Mutations in a nanobody against a DUF7448 domain-containing protein

Target, a DUF7448 domain-containing protein: MEINKQDFEKVKDLLLYKKVIEWKEDYIILEDGTKVEVYCSDHDCCAWADGTFKNVELDAAITNVEYKVVKDNEWNEGRDTRESEAVLTLLHNQNVIAQNMVEADGGNGGYYYSVASLRIGNFELPILNA

Starting nanobody, numbered sequentially along the chain: QVQLVESGGGLVQSGDSLRLSCTASGRTDFIKYMGWYRQAPGKRRELVADIAYRGFAYYADSVKGRFTISRDNTKDTVYLQMNSLKPEDTAVYYCNATLWFEKESYWGKGTQVTVSS

Co-folded model of the target and the binder:
């Protein structure tokens, strides 16, 4: 799912120039206490979505944010479903300081739906669907 | 870069239970899915069950309610509990791991499961 320019600028406004001070696989905490997470905000039946933080460096300020969709509702023959995959990347200059591996699937037979949403404090934005 | 070692296969009778395990080594911190495929003689290899890093499981229709997959991320190990085994479950069972950012998956060497009547 493509993020429009206005929504992405809001994401940047909420994240830029803040340090990551704590992390778990399902969230990070910024120096101002803001929680950042990616989670399943909506689904039907057996469909699921998730986001997992990896490669987190503490005490570096976020200077850029990137979002890349890697799979967009691609059919998986073995799992008999549609799959979407994306990566949210937080950078300090040219260095990756956090990544969130975002996933969504279409459930049994690909007949259902799921939505992964980015939540930054009180701001929430759908970022991937299947 | 990832090596998979299976254990737990064998010969059992119809109705018995069997538990497979598979441990990953190498570059395991990017494993997205771990799971089990099986291949009976003359048939295609088919996905039996797999489990995502955060615990979401998929099961083939033929094993739902009888097989349970689970995963211990601290040991990089996946388990397949196979209950109420039937002769049609007879196959070589292969451990499989899929990583984020990689197109190809990794395979174990397989373990034979044989279910006699």
């Amino acid at each position: 799912m493509e993020i429009n320019k206005q929504d992405f600028e809001k994401v940047k406004d909420l994240l830029l120039y803040k340090k990551v001070i704590e992390w778990k696989e399902d969230y990070i905490i910024l120096e101002d206490g803001t929680k950042v997470e990616v989670y399943c905000s909506d689904h039907d039946c057996c469909a699921w979505a998730d986001g997992t933080f990896k490669n987190v460096e503490l005490d570096a300020a976020i200077t850029n944010v990137e979002y890349k969709v890697v799979k967009d509702n691609e059919w998986n023959e073995g799992r008999d479903t549609r799959e979407s995959e994306a990566v949210l990347t937080l950078l300090h200059n040219q260095n990756v300081i956090a990544q969130n591996m975002v996933e969504a699937d279409g459930g049994n037979g690909g007949y259902y739906y799921s939505v992964a949403s980015l939540r930054i404090g009180n701001f929430e934005l759908p970022i991937l669907n299947a | 870069q990832v090596q998979l070692v299976e254990s737990g296969g064998g010969l059992v009778q119809s109705g018995d239970s069997l538990r497979l395990s598979c441990t990953a080594s190498g570059r395991t911190d990017f494993i997205k899915y771990m799971g089990w495929y099986r291949q009976a003689p003359g048939k295609r290899r088919e996905l039996v069950a797999d489990i995502a890093y955060r615990g979401f499981a998929y099961y083939a229709d033929s094993v739902k309610g009888r097989f349970t997959i689970s995963r211990d991320n601290t040991k990089d190990t996946v388990y397949l509990q196979m209950n109420s085994l039937k002769p049609e479950d007879t196959a070589v069972y292969y451990c499989n791991a899929t990583l984020w950012f990689e197109k190809e998956s990794y395979w174990g060497k397989g373990t034979q499961v044989t279910v006699s009547s």

All structures and binding changes described here were predicted by computation, and none was observed in an experiment.

1. R54T, in CDR2, made the nanobody a far poorer predicted binder than the starting sequence. The arginine had rested against target D50, formed a salt bridge with it and hydrogen-bonded to the backbone of target G51. Threonine is short and uncharged, and probably could not replace these interactions, although the mutant could not be placed reliably enough to read its contacts.

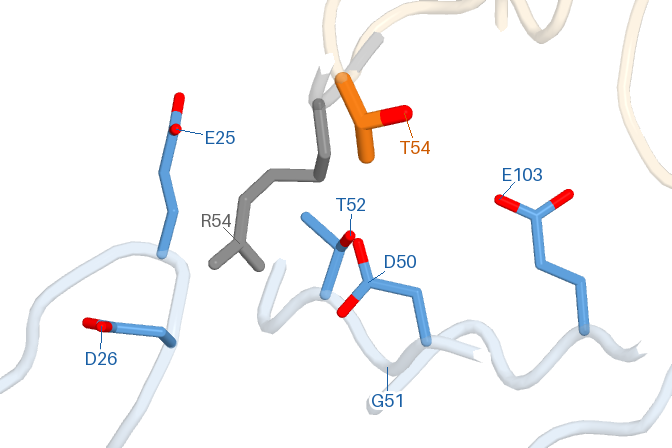
R54T, with the old side chain in gray, the new one in orange and target residues, including D26, D50 and G51, in blue. Only one of the repeated predictions is pictured each time, with dashes for its possible hydrogen bonds; the description keeps to bonds found in a majority of the models.

2. R54E also gave a far poorer predicted binder, so the starting sequence remained the parent. Again no dependable binding arrangement emerged. Glutamate would put a negative charge where arginine had paired with target D50, and the two mutants together suggested that this acidic patch needed a long, positive side chain.

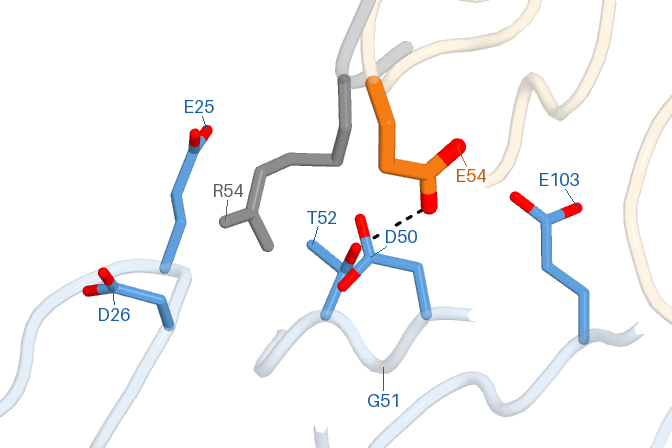
R54E beside target E25, D26, D50 and G51.

3. With F101L, in CDR3, the nanobody became a better predicted binder, and this mutant became the parent sequence. Leucine kept the phenylalanine's hydrophobic contacts with target V87 and M101, while its backbone gained a hydrogen bond to target E85. Elsewhere, binder R54 reached the backbone of target E25 and binder W100 met target T52, though binder F56 left target D50. The smaller, more flexible side chain may have let the loop settle more comfortably against the target's strands.

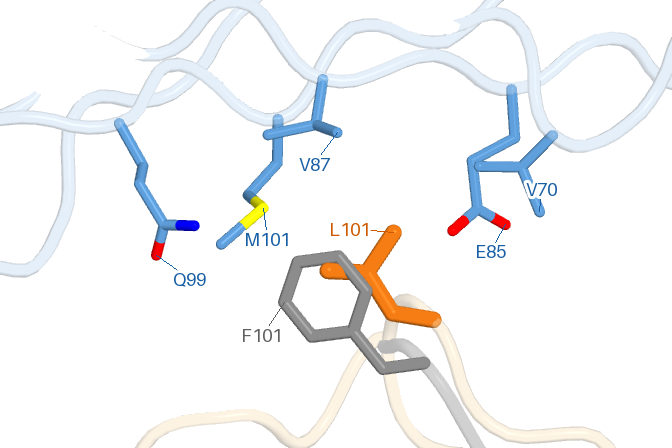
F101L with target E85, V87 and M101.

4. The CDR1 mutant D29L was a poorer predicted binder than the parent sequence and was set aside. The backbone of D29 had hydrogen-bonded to target K54, which the leucine only grazed. Binder F30 and K32 picked up contacts, including a salt bridge from K32 to target E83, but binder W100 came away from target T52 and K54, and binder R54 lost its bond to target E25. Since the bond lost at position 29 involved the main chain, aspartate may have helped by shaping the loop.

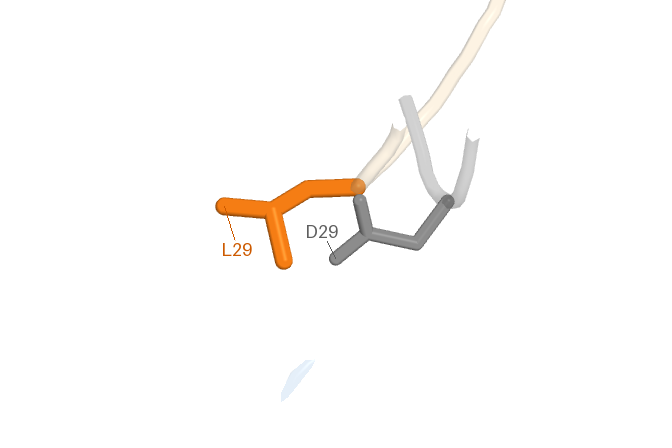
D29L, with no target residue near enough to be drawn.

5. F56L, in CDR2, produced a poorer predicted binder and was not kept. Phenylalanine had lain against target W48, whereas leucine made only glancing contact with target W48, R79 and D105. Binder A52 also lost its contact with that tryptophan. New polar links, from binder K32 to target E103 and from binder Y33 to target E83, apparently did not make up for the loss of a flat ring against the indole.

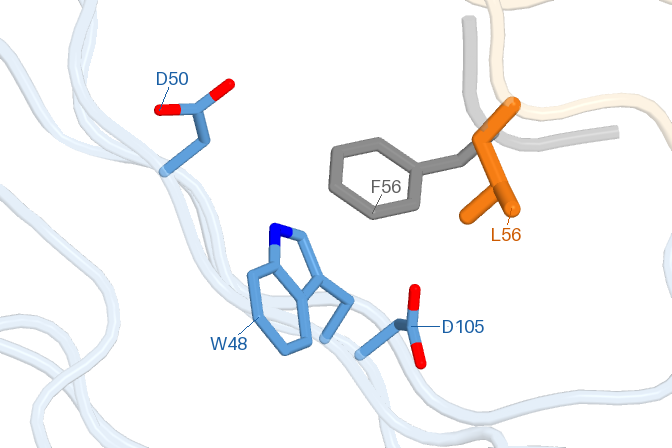
F56L among target W48, D50 and D105.

6. A52D, in CDR2, yielded a far better predicted binder and joined F101L in the parent sequence. Alanine had touched target W48, while aspartate merely brushed target R79, so the residue's own contacts did not explain the gain. The nanobody shifted on the target, forming salt bridges from binder K32 and R44 to target E103 and E77, respectively, and a hydrogen bond from binder Y33 to target E83. Binder K32 also escaped the like charge of target K71, while binder Y53 let go of target E25. The benefit may have come from this wider rearrangement of charges.

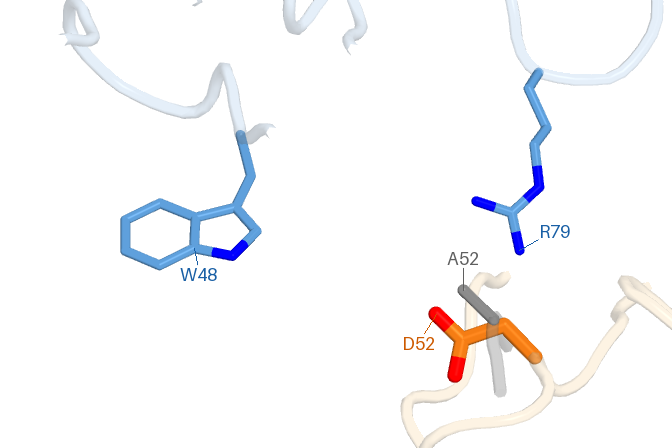
A52D with target W48 and R79.

7. Mutating the same position again, D52Y, gave a better predicted binder still, and tyrosine replaced aspartate in the parent sequence. Where aspartate had hardly reached the target, the ring lay against target W48, D50 and E103, and the residue hydrogen-bonded to target D50. The nanobody shifted again: binder Y53 regained target E25 and binder D50 settled against target R79, while the links just made by binder Y33 and R44 disappeared. Tyrosine probably suited this site because it offered both a broad face for the tryptophan and a hydroxyl for an acidic neighbor.

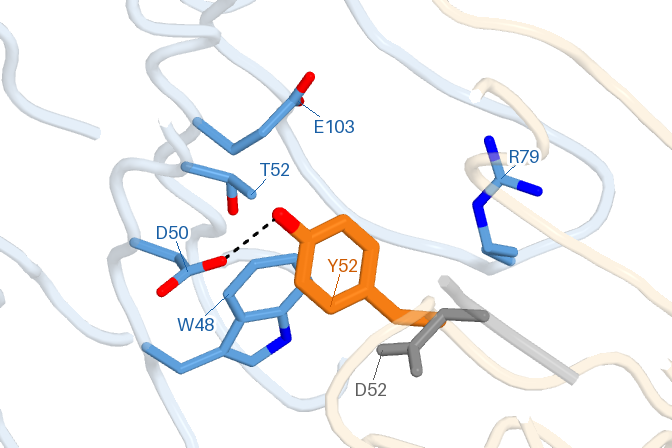
D52Y among target W48, D50, R79 and E103.

8. R54K left the nanobody neither a better nor a poorer predicted binder, and arginine stayed. Lysine preserved the salt bridges that arginine now made with target D26 and D50, along with the close contact with target D50 and the bond to the backbone of target G51. Hydrogen bonds from this position to target T52 and from binder Y53 to target K54 were lost at no evident cost. Set beside threonine and glutamate, lysine suggested that reach and positive charge mattered more than the guanidinium group itself.

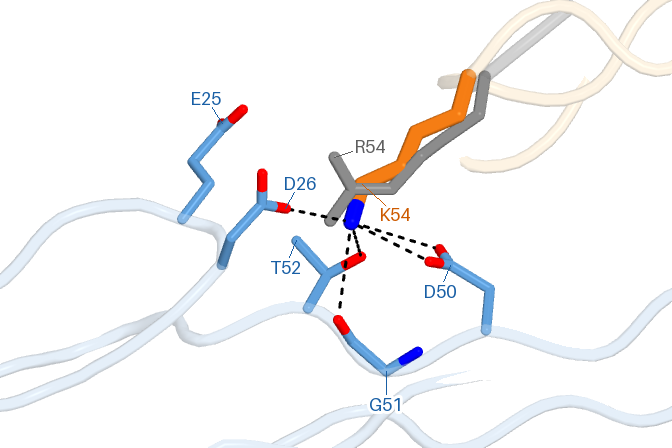
R54K beside target D26, D50, G51 and T52.

9. The F56H mutant was about as good a predicted binder as the parent sequence, which kept its phenylalanine. Histidine sat against target W48 as phenylalanine had, and binder Y53 added a contact with target T52. Because a polar ring was tolerated where hydrophobic leucine had done worse, flat aromatic shape seemed more important here than hydrophobicity alone.

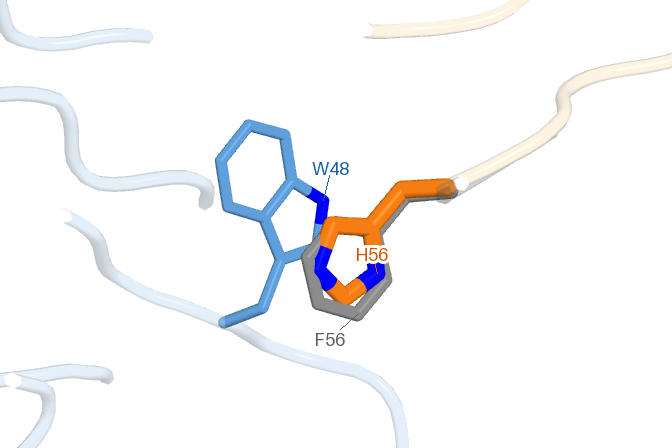
F56H next to target W48.

10. R27K, in CDR1, resulted in an essentially equivalent predicted binder and was not carried forward. Arginine had only skimmed target N55, and lysine made no lasting contact with the target. A mutation that preserved charge at the rim of the interface presumably had little to disturb.

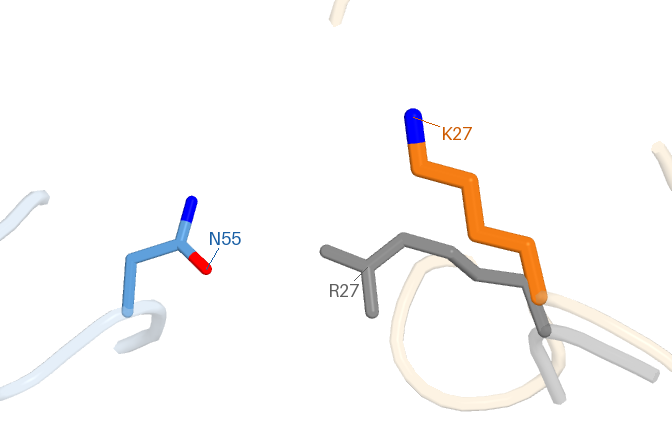
R27K with target N55.

11. Y33R, in CDR1, turned the parent sequence into a far poorer predicted binder and was dropped. Tyrosine had leaned against target R79. Arginine formed a salt bridge with target E83 but also brought its positive charge close to target R79. Although binder Y52 and W100 gained contacts, binder K32 lost its salt bridge with target E103, and binder L47 and D50 no longer rested against target G78 and R79, respectively. Repulsion and looser packing along this target loop probably outweighed the new ion pair.

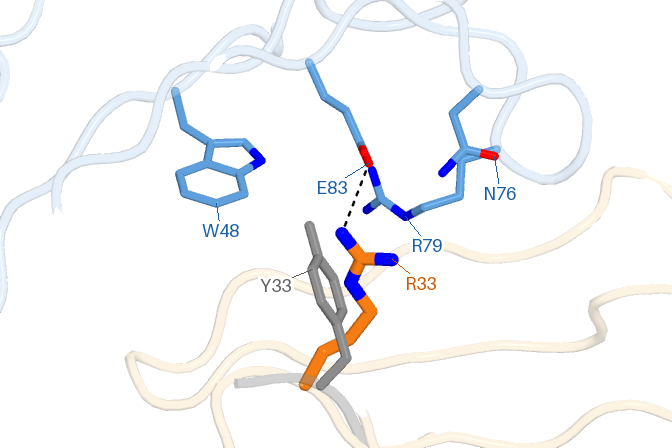
Y33R among target W48, N76, R79 and E83.

12. D29L, repeated on the parent sequence that now carried Y52, once more made a poorer predicted binder. The backbone hydrogen bond to target K54 vanished, and leucine found no stable contact to replace it. This time no other contacts changed, which strengthened the inference that aspartate helped locally, perhaps by holding CDR1 near the target lysine. D29 was retained.

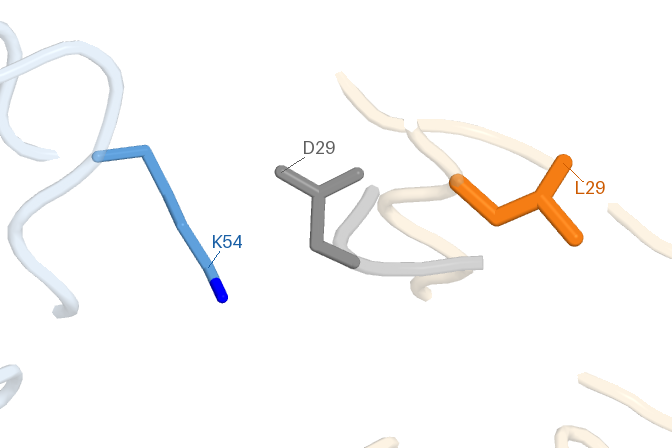
D29L with target K54.

13. The CDR2 mutation Y53N led to a poorer predicted binder, leaving the parent sequence unchanged. Tyrosine had lain along target E25 and hydrogen-bonded to both target E25 and K54. Asparagine made only faint contact with target E25 and T52, and a new contact between binder W100 and target T52 did not compensate. Asparagine can also form hydrogen bonds, but it was probably too short to reach the same partners.

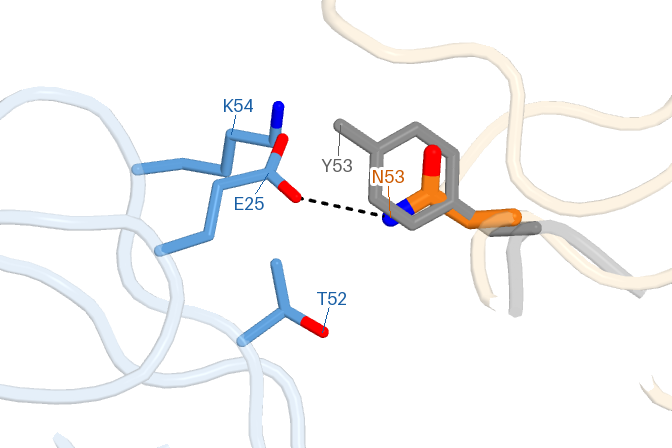
Y53N beside target E25, T52 and K54.

14. W100V, in CDR3, was a far poorer predicted binder and was discarded. Tryptophan had covered target K54 and M101 and hydrogen-bonded to target E103, whereas valine kept only the methionine contact. The losses spread further, with binder D29 parting from target K54, binder F30 from target N55 and binder Y58 from target W48. The large indole, with its hydrogen-bond donor, appeared to steady the interface well beyond its own site.

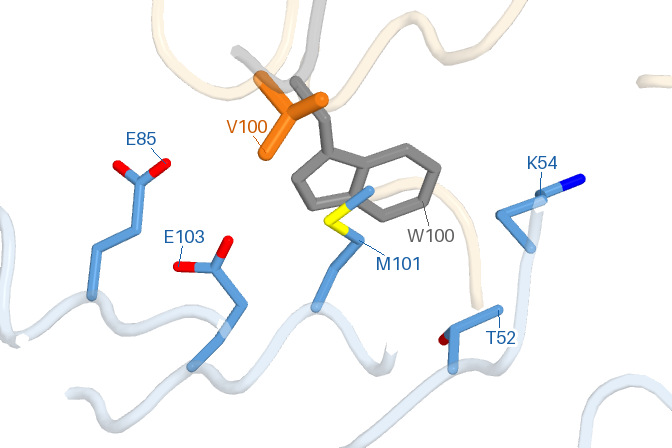
W100V among target K54, M101 and E103.

15. D50T, in the binder's CDR2, gave a comparable predicted binder, and the parent sequence stood. Aspartate had both touched target R79 and formed a salt bridge with it, while threonine kept the contact without the charge pairing. That salt bridge seemed to add little overall, perhaps because its attraction was offset by the cost of stripping water from the aspartate.

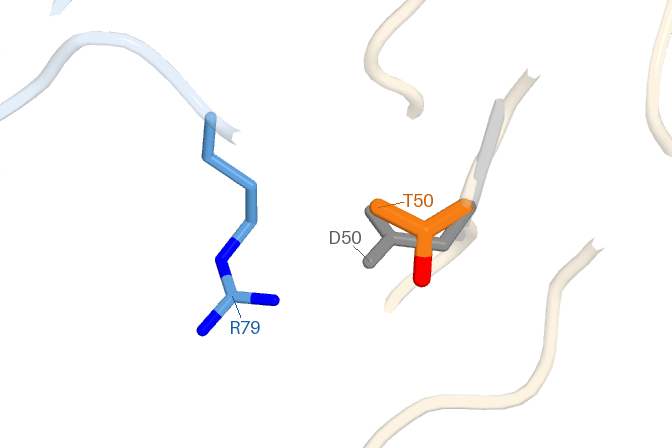
Binder D50T next to target R79.

The best design carried F101L and A52Y, the latter reached by way of aspartate. It was a far better predicted binder than the starting nanobody, and its interface was modelled with confidence.

Final sequence: QVQLVESGGGLVQSGDSLRLSCTASGRTDFIKYMGWYRQAPGKRRELVADIYYRGFAYYADSVKGRFTISRDNTKDTVYLQMNSLKPEDTAVYYCNATLWLEKESYWGKGTQVTVSS

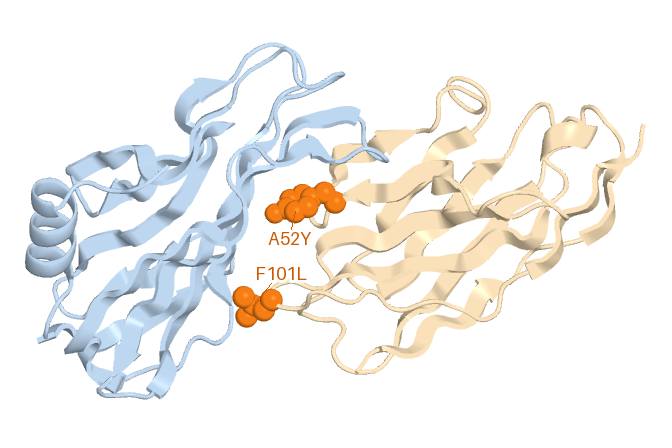
The final complex, with the target in pale blue, the binder in pale orange and the mutated side chains Y52 and L101 as orange spheres.

The predictions favored a binder whose CDR2 combined aromatic rings with a long positive side chain. Arginine or lysine at binder position 54 paired with target D26 and D50. Tyrosine was the best residue tried at 52, spanning target W48, D50 and E103, although aspartate had also improved on alanine with little direct contact. Binder position 53 favored tyrosine's reach toward target E25 and K54, and position 56 a flat ring, phenylalanine or histidine, against target W48.

In the other loops, the predictions favored tryptophan at binder position 100, over target K54 and M101, and leucine rather than phenylalanine at 101, on target V87 and M101. They also favored keeping binder D29 near target K54 and binder Y33 against target R79. Binder K32 paired with target E85 and E103 but was never mutated, so its contribution remained untested. Lysine at binder position 27 and threonine at 50 were tolerated. The binder changes to avoid, by these predictions, were a short or acidic residue at 54, a positive charge at 33, leucine at 29 or 56, and small replacements for the rings at 53 and 100.